The target is a GrpB family protein from Actinomycetes.

Target sequence: MLVLVVLAVPDSTDEAVYVPALEGDGFVFLLRESERFEHRLLGREPRRVHLHVFTVGCAEIAQMVGFRDRLRSHDDDRRWYEQTKRSLAAREWGAVQEYADAKTEVVTEIKRRAGLIV

Starting nanobody, numbered sequentially along the chain: QVQLQESGGGLVQAGGSLRLSCAASGNISSINNMGWYRQAPGKERELVASIFSDGYTNYADSVKGRFTISRDNAKNTVYLQMNSLKPEDTAVYYCAAYARSGGGYDYYDYDGYMYWGQGTQVTVSS

Computed backbone of the complex, before any changes:
Amino acid sequence: MLVLVVLAVPDSTDEAVYVPALEGDGFVFLLRESERFEHRLLGREPRRVHLHVFTVGCAEIAQMVGFRDRLRSHDDDRRWYEQTKRSLAAREWGAVQEYADAKTEVVTEIKRRAGLIV
Amino acid sequence: QVQLQESGGGLVQAGGSLRLSCAASGNISSINNMGWYRQAPGKERELVASIFSDGYTNYADSVKGRFTISRDNAKNTVYLQMNSLKPEDTAVYYCAAYARSGGGYDYYDYDGYMYWGQGTQVTVSS
Repeated sequence: MLVLVVLAVPDSTDEAVYVPALEGDGFVFLLRESERFEHRLLGREPRRVHLHVFTVGCAEIAQMVGFRDRLRSHDDDRRWYEQTKRSLAAREWGAVQEYADAKTEVVTEIKRRAGLIV
Repeated sequence: QVQLQESGGGLVQAGGSLRLSCAASGNISSINNMGWYRQAPGKERELVASIFSDGYTNYADSVKGRFTISRDNAKNTVYLQMNSLKPEDTAVYYCAAYARSGGGYDYYDYDGYMYWGQGTQVTVSS
């Protein structure tokens, strides 16, 4: 089961402040998206904890937390999202771009249902 | 589904050099972090070096100045040049890559995985 956590820090680009402590607690630094909200992602096994790091006040925090909370409170949306991911992961290699596009459509609709976007 | 294939391990005398390669295949459009971990007998797996798609690199303190990681994004291949090898570098070296399922631009994809190669033995004799 994947656990999603958001960590808001004073400055997410100041990796030296938070990354070493998290690595000491078993996290692995997985993703740097400087072009997108200066987002960082760390992960911890075996329980699959994904720790999303943003600067405090980043508007994406509300989007991500709202999406997570929607999936937690609406079994039909959670099952739909999980089934979509499982179905797309089983497809042949040639479908990689369609795959990404199809999952984006599901995410966008769930966010719309949650009132996070119009 | 990403598959990782390592090559380049072997036996070398202390002070020598080896170059490891790891090629990724499969659903590879979303690989952000690629790197190398190692595990010596009786020890936990530890990061050796990683390189992100934006070129940022990270090295374990024990290998800084001796090892260089590089990446060919067109070939989805990562390389580890290991110089000035020491007996304590002896371990199984595992290629690792972080990939989100389904191609990388679903920014709300919370189920990406670290994929691992089968490992390649590096033995440094004194």

All structures and binding changes here are computed predictions, unconfirmed by measurement.

What does Y56T + Y113F do to the starting design, where binder Y56 rests against target R32 and binder Y113 against target R48? The candidate is predicted to bind more weakly. It has no reliable modelled placement, so contacts cannot explain the loss, though threonine may be too short to replace the ring.

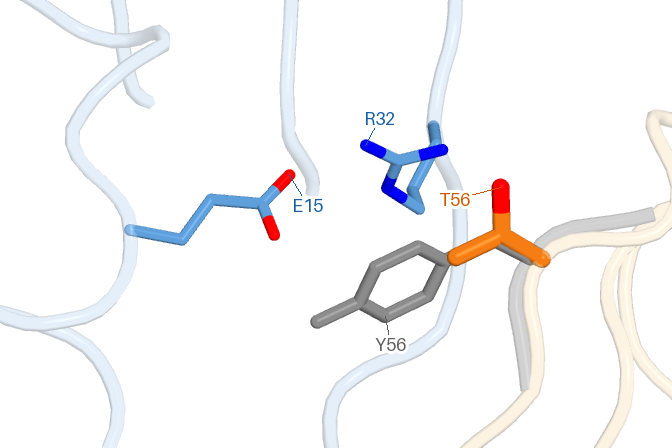
Y56T laid onto the earlier pose near target E15 and R32, with the old side chain gray, the new one orange and target residues blue. The close-ups each come from a single predicted structure, whose polar contacts are dashed; the text follows the consensus of the predictions, so the two can differ.

Binder D54 forms a salt bridge with target R32, while binder Y110 touches target L4, H52, M64 and F67 and hydrogen-bonds through its backbone to target H50. How does D54V + Y110F fare? It is predicted to bind far more weakly, and its position is uncertain. Valine cannot keep the salt bridge, a plausible cost, but neither edit is tested alone.

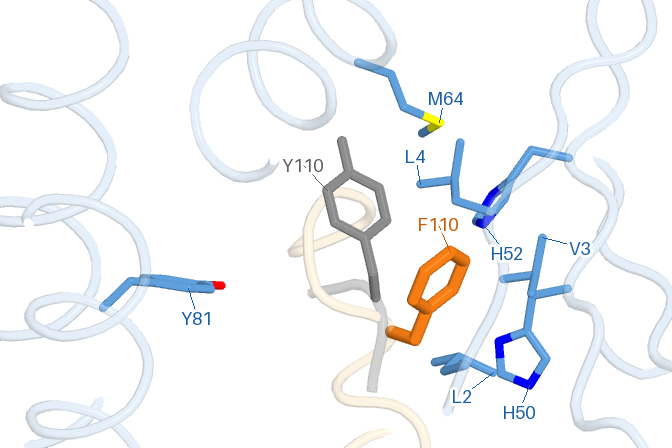
Y110F among target residues including L4, H50, H52 and M64.

What about N33D + D54I + Y56M + Y107L? Binder N33 touches target L30 and hydrogen-bonds to the target's F29 backbone, binder D54 and Y56 meet target R32, and binder Y107 lies against target R36. This candidate is predicted to bind much more weakly. No dependable complex emerges, though replacing both those partners of R32 may contribute.

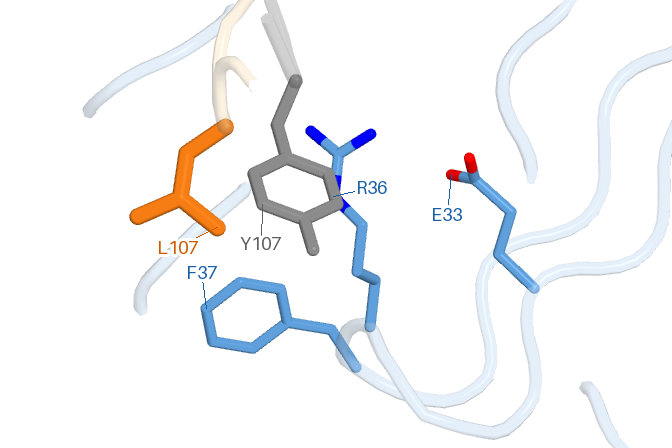
Y107L near target E33, R36 and F37.

Binder F52 lies across target F29 through R32, and binder Y98 touches target L30 and L41. What follows from F52Y + Y98W? The pair is predicted to bind far more weakly, with no trustworthy placement. Both edits keep an aromatic side chain but add bulk, so space here may be limited.

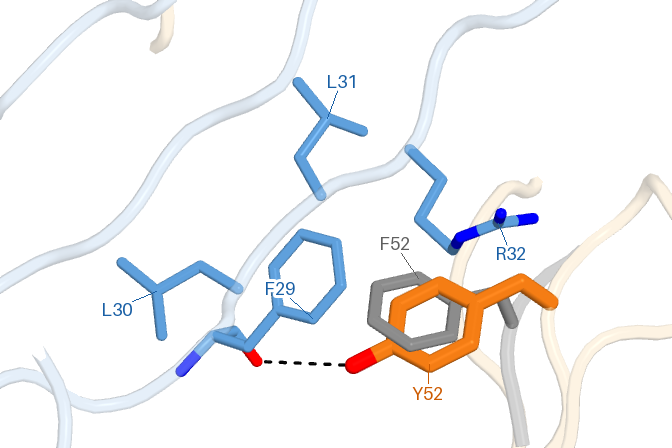
F52Y beside target F29, L30, L31 and R32.

How does Y107R + D109E + D111S + Y113K compare, given that the binder's tyrosines touch target R36 and R48 and its aspartates pair with target K103 and K85? It is predicted to bind about as tightly as the current lead, still the starting design. Binder E109 keeps the bridge to target K103 and reaches target Y81, while binder R107 approaches the like-charged target R36. Binder S111 and K113 make no lasting contact, suggesting their predecessors' contacts are dispensable or compensated.

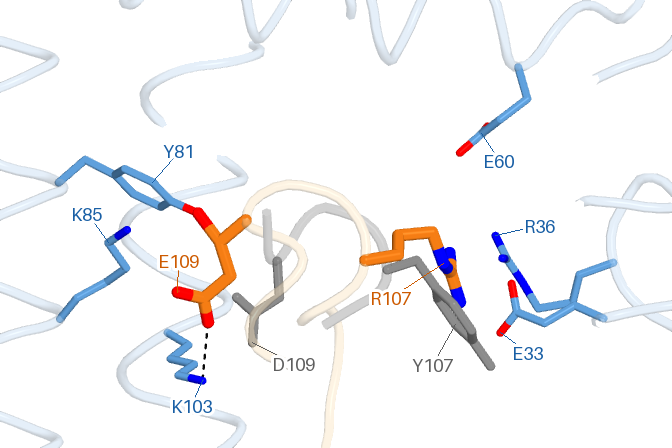
Y107R and D109E with target residues including R36, Y81 and K103.

What happens with S101P + D111E, where binder S101 grazes target Y99 and binder D111 bridges to target K85? Predicted binding is essentially unchanged. The binder shifts, its P101 holds no stable contact, and its E111 pairs with target R48. One salt bridge may simply substitute for another.

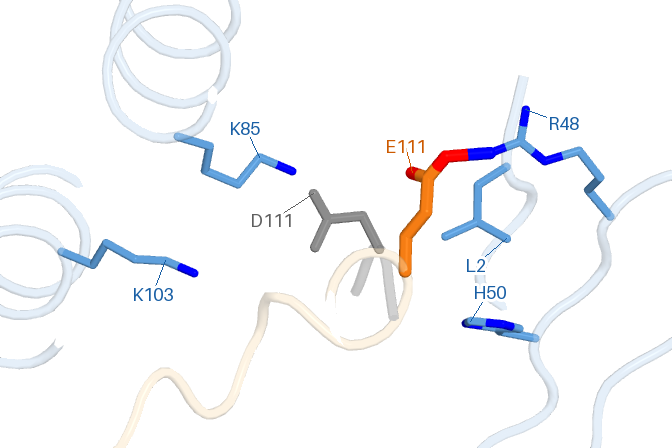
D111E with target residues including R48, K85 and K103.

What comes of N27H + N32A + F52W + Y98L? Binder N27 brushes target V96, binder N32 touches target L31 and hydrogen-bonds to the target's R32 backbone, and binder F52 and Y98 cover the patch around target L30. The candidate is predicted to bind much more weakly. It cannot be placed reliably, so crowding by tryptophan and lost contact elsewhere are only possibilities.

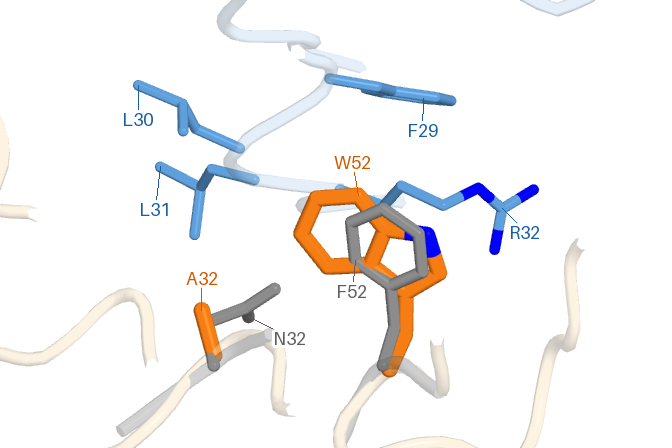
F52W and N32A laid onto the earlier pose beside target F29 through R32.

Binder Y98 meets target L30 and L41, and binder G102 skims target V96, Y99 and A100. Where does Y98K + G102V land? It is predicted to bind more weakly. In a shifted complex, binder K98 touches target L31 and binder V102 touches target A100, while contacts with target R48 are lost. Lysine probably suits the leucine patch less well than a ring does.

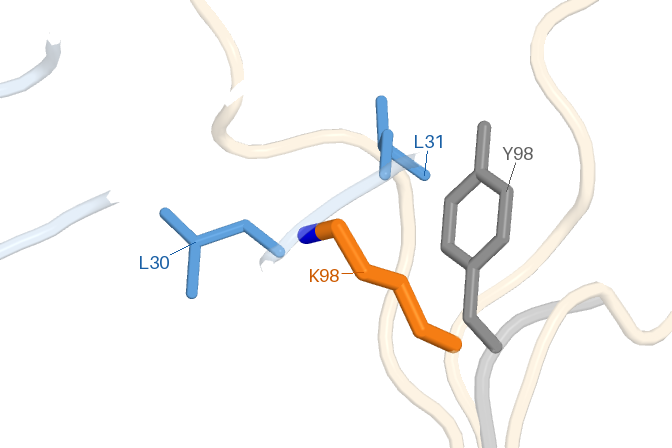
Y98K near target L30 and L31, with the old binder laid onto the new pose.

And G103K + Y110D, which replaces a glycine grazing target V96, Y99 and A100 and the ring against target L4, H52, M64 and F67? It is predicted to bind about as tightly as the current lead. The binder moves, its new lysine finds no steady partner, and its D110 touches target L2 and takes over the bridge to target K85 from binder D111. Rearrangement may offset the missing ring.

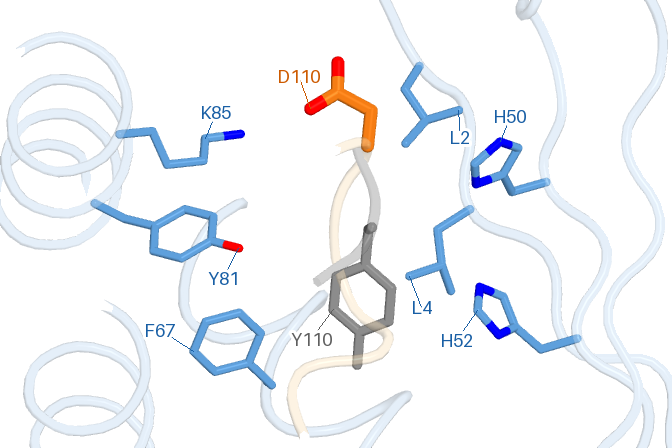
Y110D with target residues including L2, H52 and K85.

Binder N58 only brushes target E23, whereas binder Y108 touches target V107 and hydrogen-bonds to target E60 and K111. What does N58Q + Y108P do? It is predicted to bind more tightly and becomes the current lead. Binder Q58 hydrogen-bonds to target E23 and touches target F29, while binder P108 sits against target T104 and V107. Glutamine's longer reach or proline's stiffening of CDR3 could be responsible.

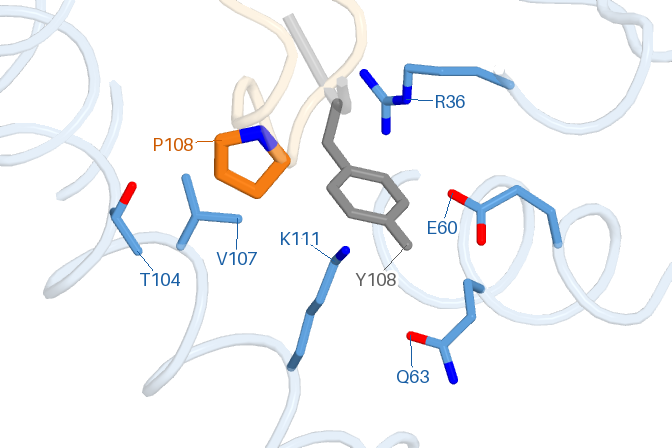
Y108P with target residues including E60, T104, V107 and K111.

With those edits carried forward, how does D54S + Y98L fare? Binder D54 pairs with target R32, and binder Y98 now covers target L30, L31 and L41. The candidate is predicted to bind far more weakly, and its arrangement is unresolved. Losing the charge, the broad ring or both is the likely cause.

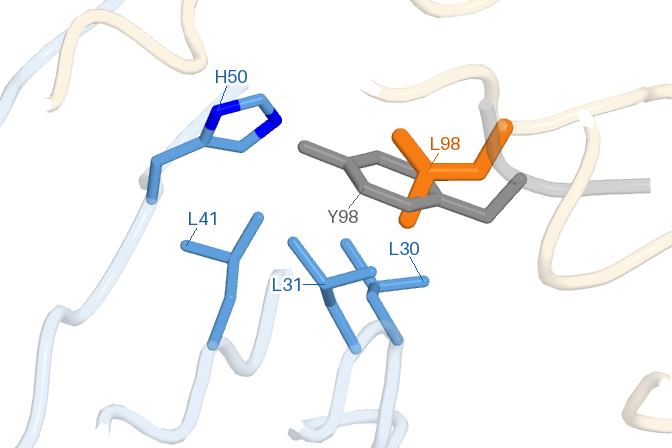
Y98L near target L30, L31, L41 and H50.

What about F52L + D106E, where binder F52 spans target F29 through R32 and binder D106 skims target T104? This candidate is predicted to bind more tightly, so both edits enter the current lead. Binder L52 touches just target F29 and L30, and binder E106 makes only glancing contact. Binder N33 regains a hydrogen bond to the target's F29 backbone, and binder Y56 replaces Q58 in bonding to target E23. The smaller leucine may let its neighbours settle against the strand.

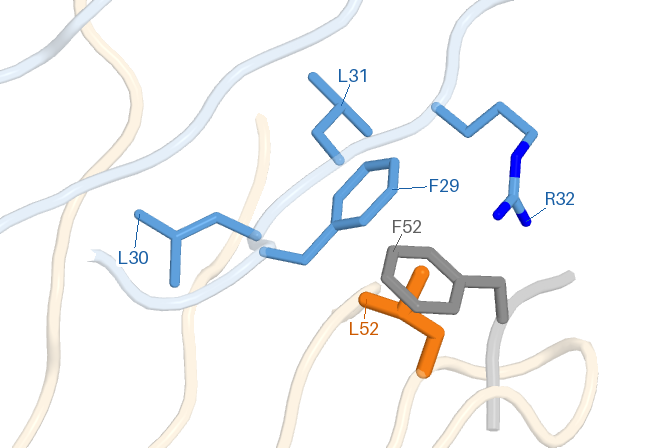
F52L beside target F29, L30, L31 and R32.

Binder N33 meets target F29 and L30, while binder G104, E106 and Y113 make only faint contacts, around target R36, F37 and K85 respectively. What results from N33A + G104L + E106D + Y113E? It is predicted to bind more tightly and becomes the current lead, restoring D106. The binder shifts, and its A33 makes a backbone-to-backbone hydrogen bond with target L30. Binder L104 rests on target A100, and binder E113 forms a salt bridge with target R48. Any of these could contribute.

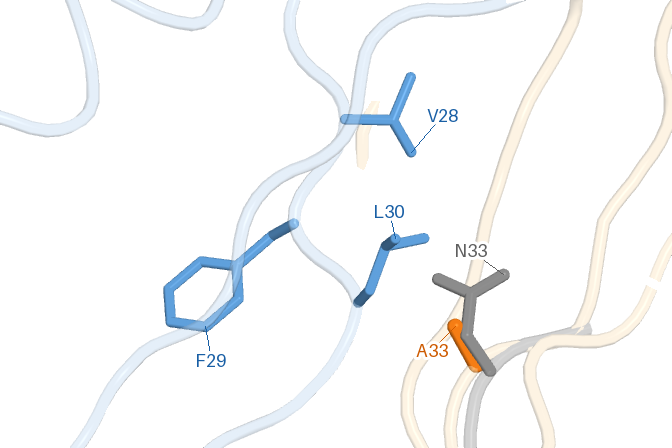
N33A beside target V28, F29 and L30.

How does L52Y + G103L + P108A + D109S compare? Binder L52 touches target F29 and L30, binder G103 grazes target V96, and the binder's P108 backbone bonds to target K111. Binder D109 pairs with target K103 amid target F67, Y81 and V107. The candidate is predicted to bind far more weakly. Binder Y52 gains strand contacts and binder L103 meets target V96, but binder A33 loses its backbone bond, and binder A108 and S109 hardly reach the target. The losses probably outweigh the gains.

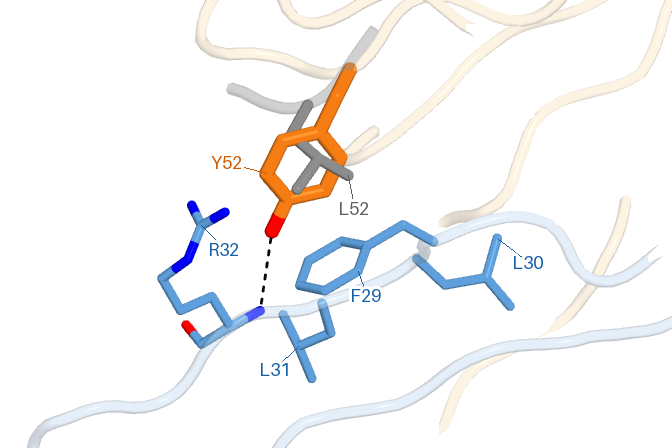
L52Y beside target F29, L30, L31 and R32.

What does S50L + Y56W + R100K + Y110N bring? Binder S50 brushes target V28, binder Y56 meets target E23 and F29, binder R100 pairs with target E33, and binder Y110 touches target H39, H52, E60 and M64. It is predicted to bind more weakly. Binder L50 touches target V28, and binder K100 keeps the bridge but nears the positive target R36. Binder W56 retains target F29, and binder N110 meets target L41 and H52. Losing the tyrosines' hydrogen bonds to target E23 and E60 may matter, as may losing binder A33's backbone bond.

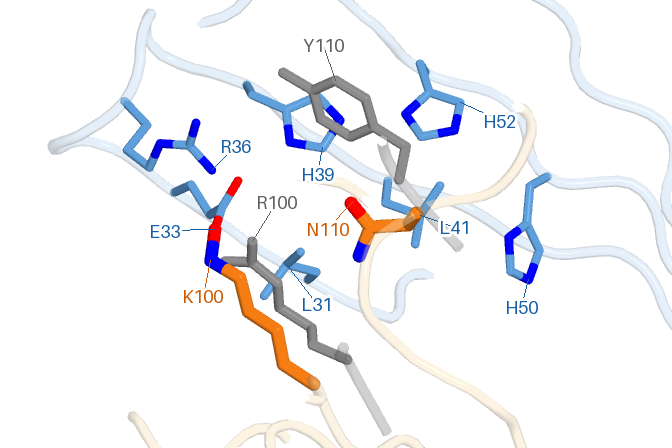
Y110N and R100K with target residues including E33, R36, L41 and H52.

Binder L52 lies against target F29 and L30, and binder L104 against target A100. What follows from L52Y + L104D? The pair is predicted to bind much more weakly, with no credible placement to explain why. Tyrosine may crowd the strand, and aspartate may suit the nonpolar alanine poorly.

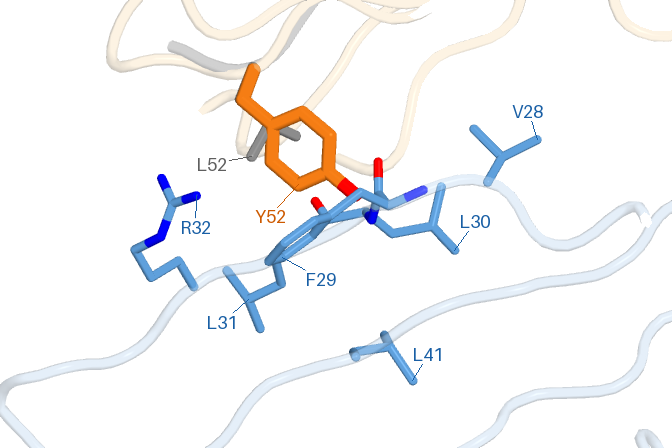
L52Y laid onto the earlier pose near target V28 through R32 and L41.

The best design carries N33A + F52L + N58Q + G104L + Y108P + Y113E and is predicted to bind far more tightly than the start.

Its sequence: QVQLQESGGGLVQAGGSLRLSCAASGNISSINAMGWYRQAPGKERELVASILSDGYTQYADSVKGRFTISRDNAKNTVYLQMNSLKPEDTAVYYCAAYARSGGLYDYPDYDGEMYWGQGTQVTVSS

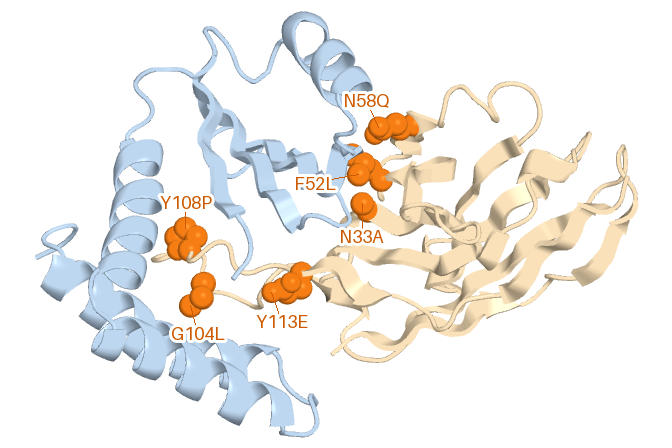
The whole final complex, with the target pale blue, the binder pale orange and side chains that differ from the start as orange spheres.

Against this target, the predictions favor a close fit along its strand from V28 to E33. That means alanine at binder position 33, leucine at 52, tyrosines at 56 and 98, and glutamine at 58, which ends up hydrogen-bonding to the target backbone. They also favor complementary charges, with binder D54, R100, D109 and E113 facing target R32, E33, K103 and R48 respectively. Against the target's helices, the favored design places nonpolar L104 and rigid P108. Binder positions 107, 110 and 111 look more negotiable, since each changes in a candidate with little predicted effect.

The predictions argue against tyrosine or tryptophan at binder position 52, removing the acid at 54 or 109, adding one at 104, and replacing the tyrosines at 56 and 98. Because every candidate combines edits, these preferences are inferences, best supported at 52, 54 and 98, where the pattern recurs alongside different accompanying edits.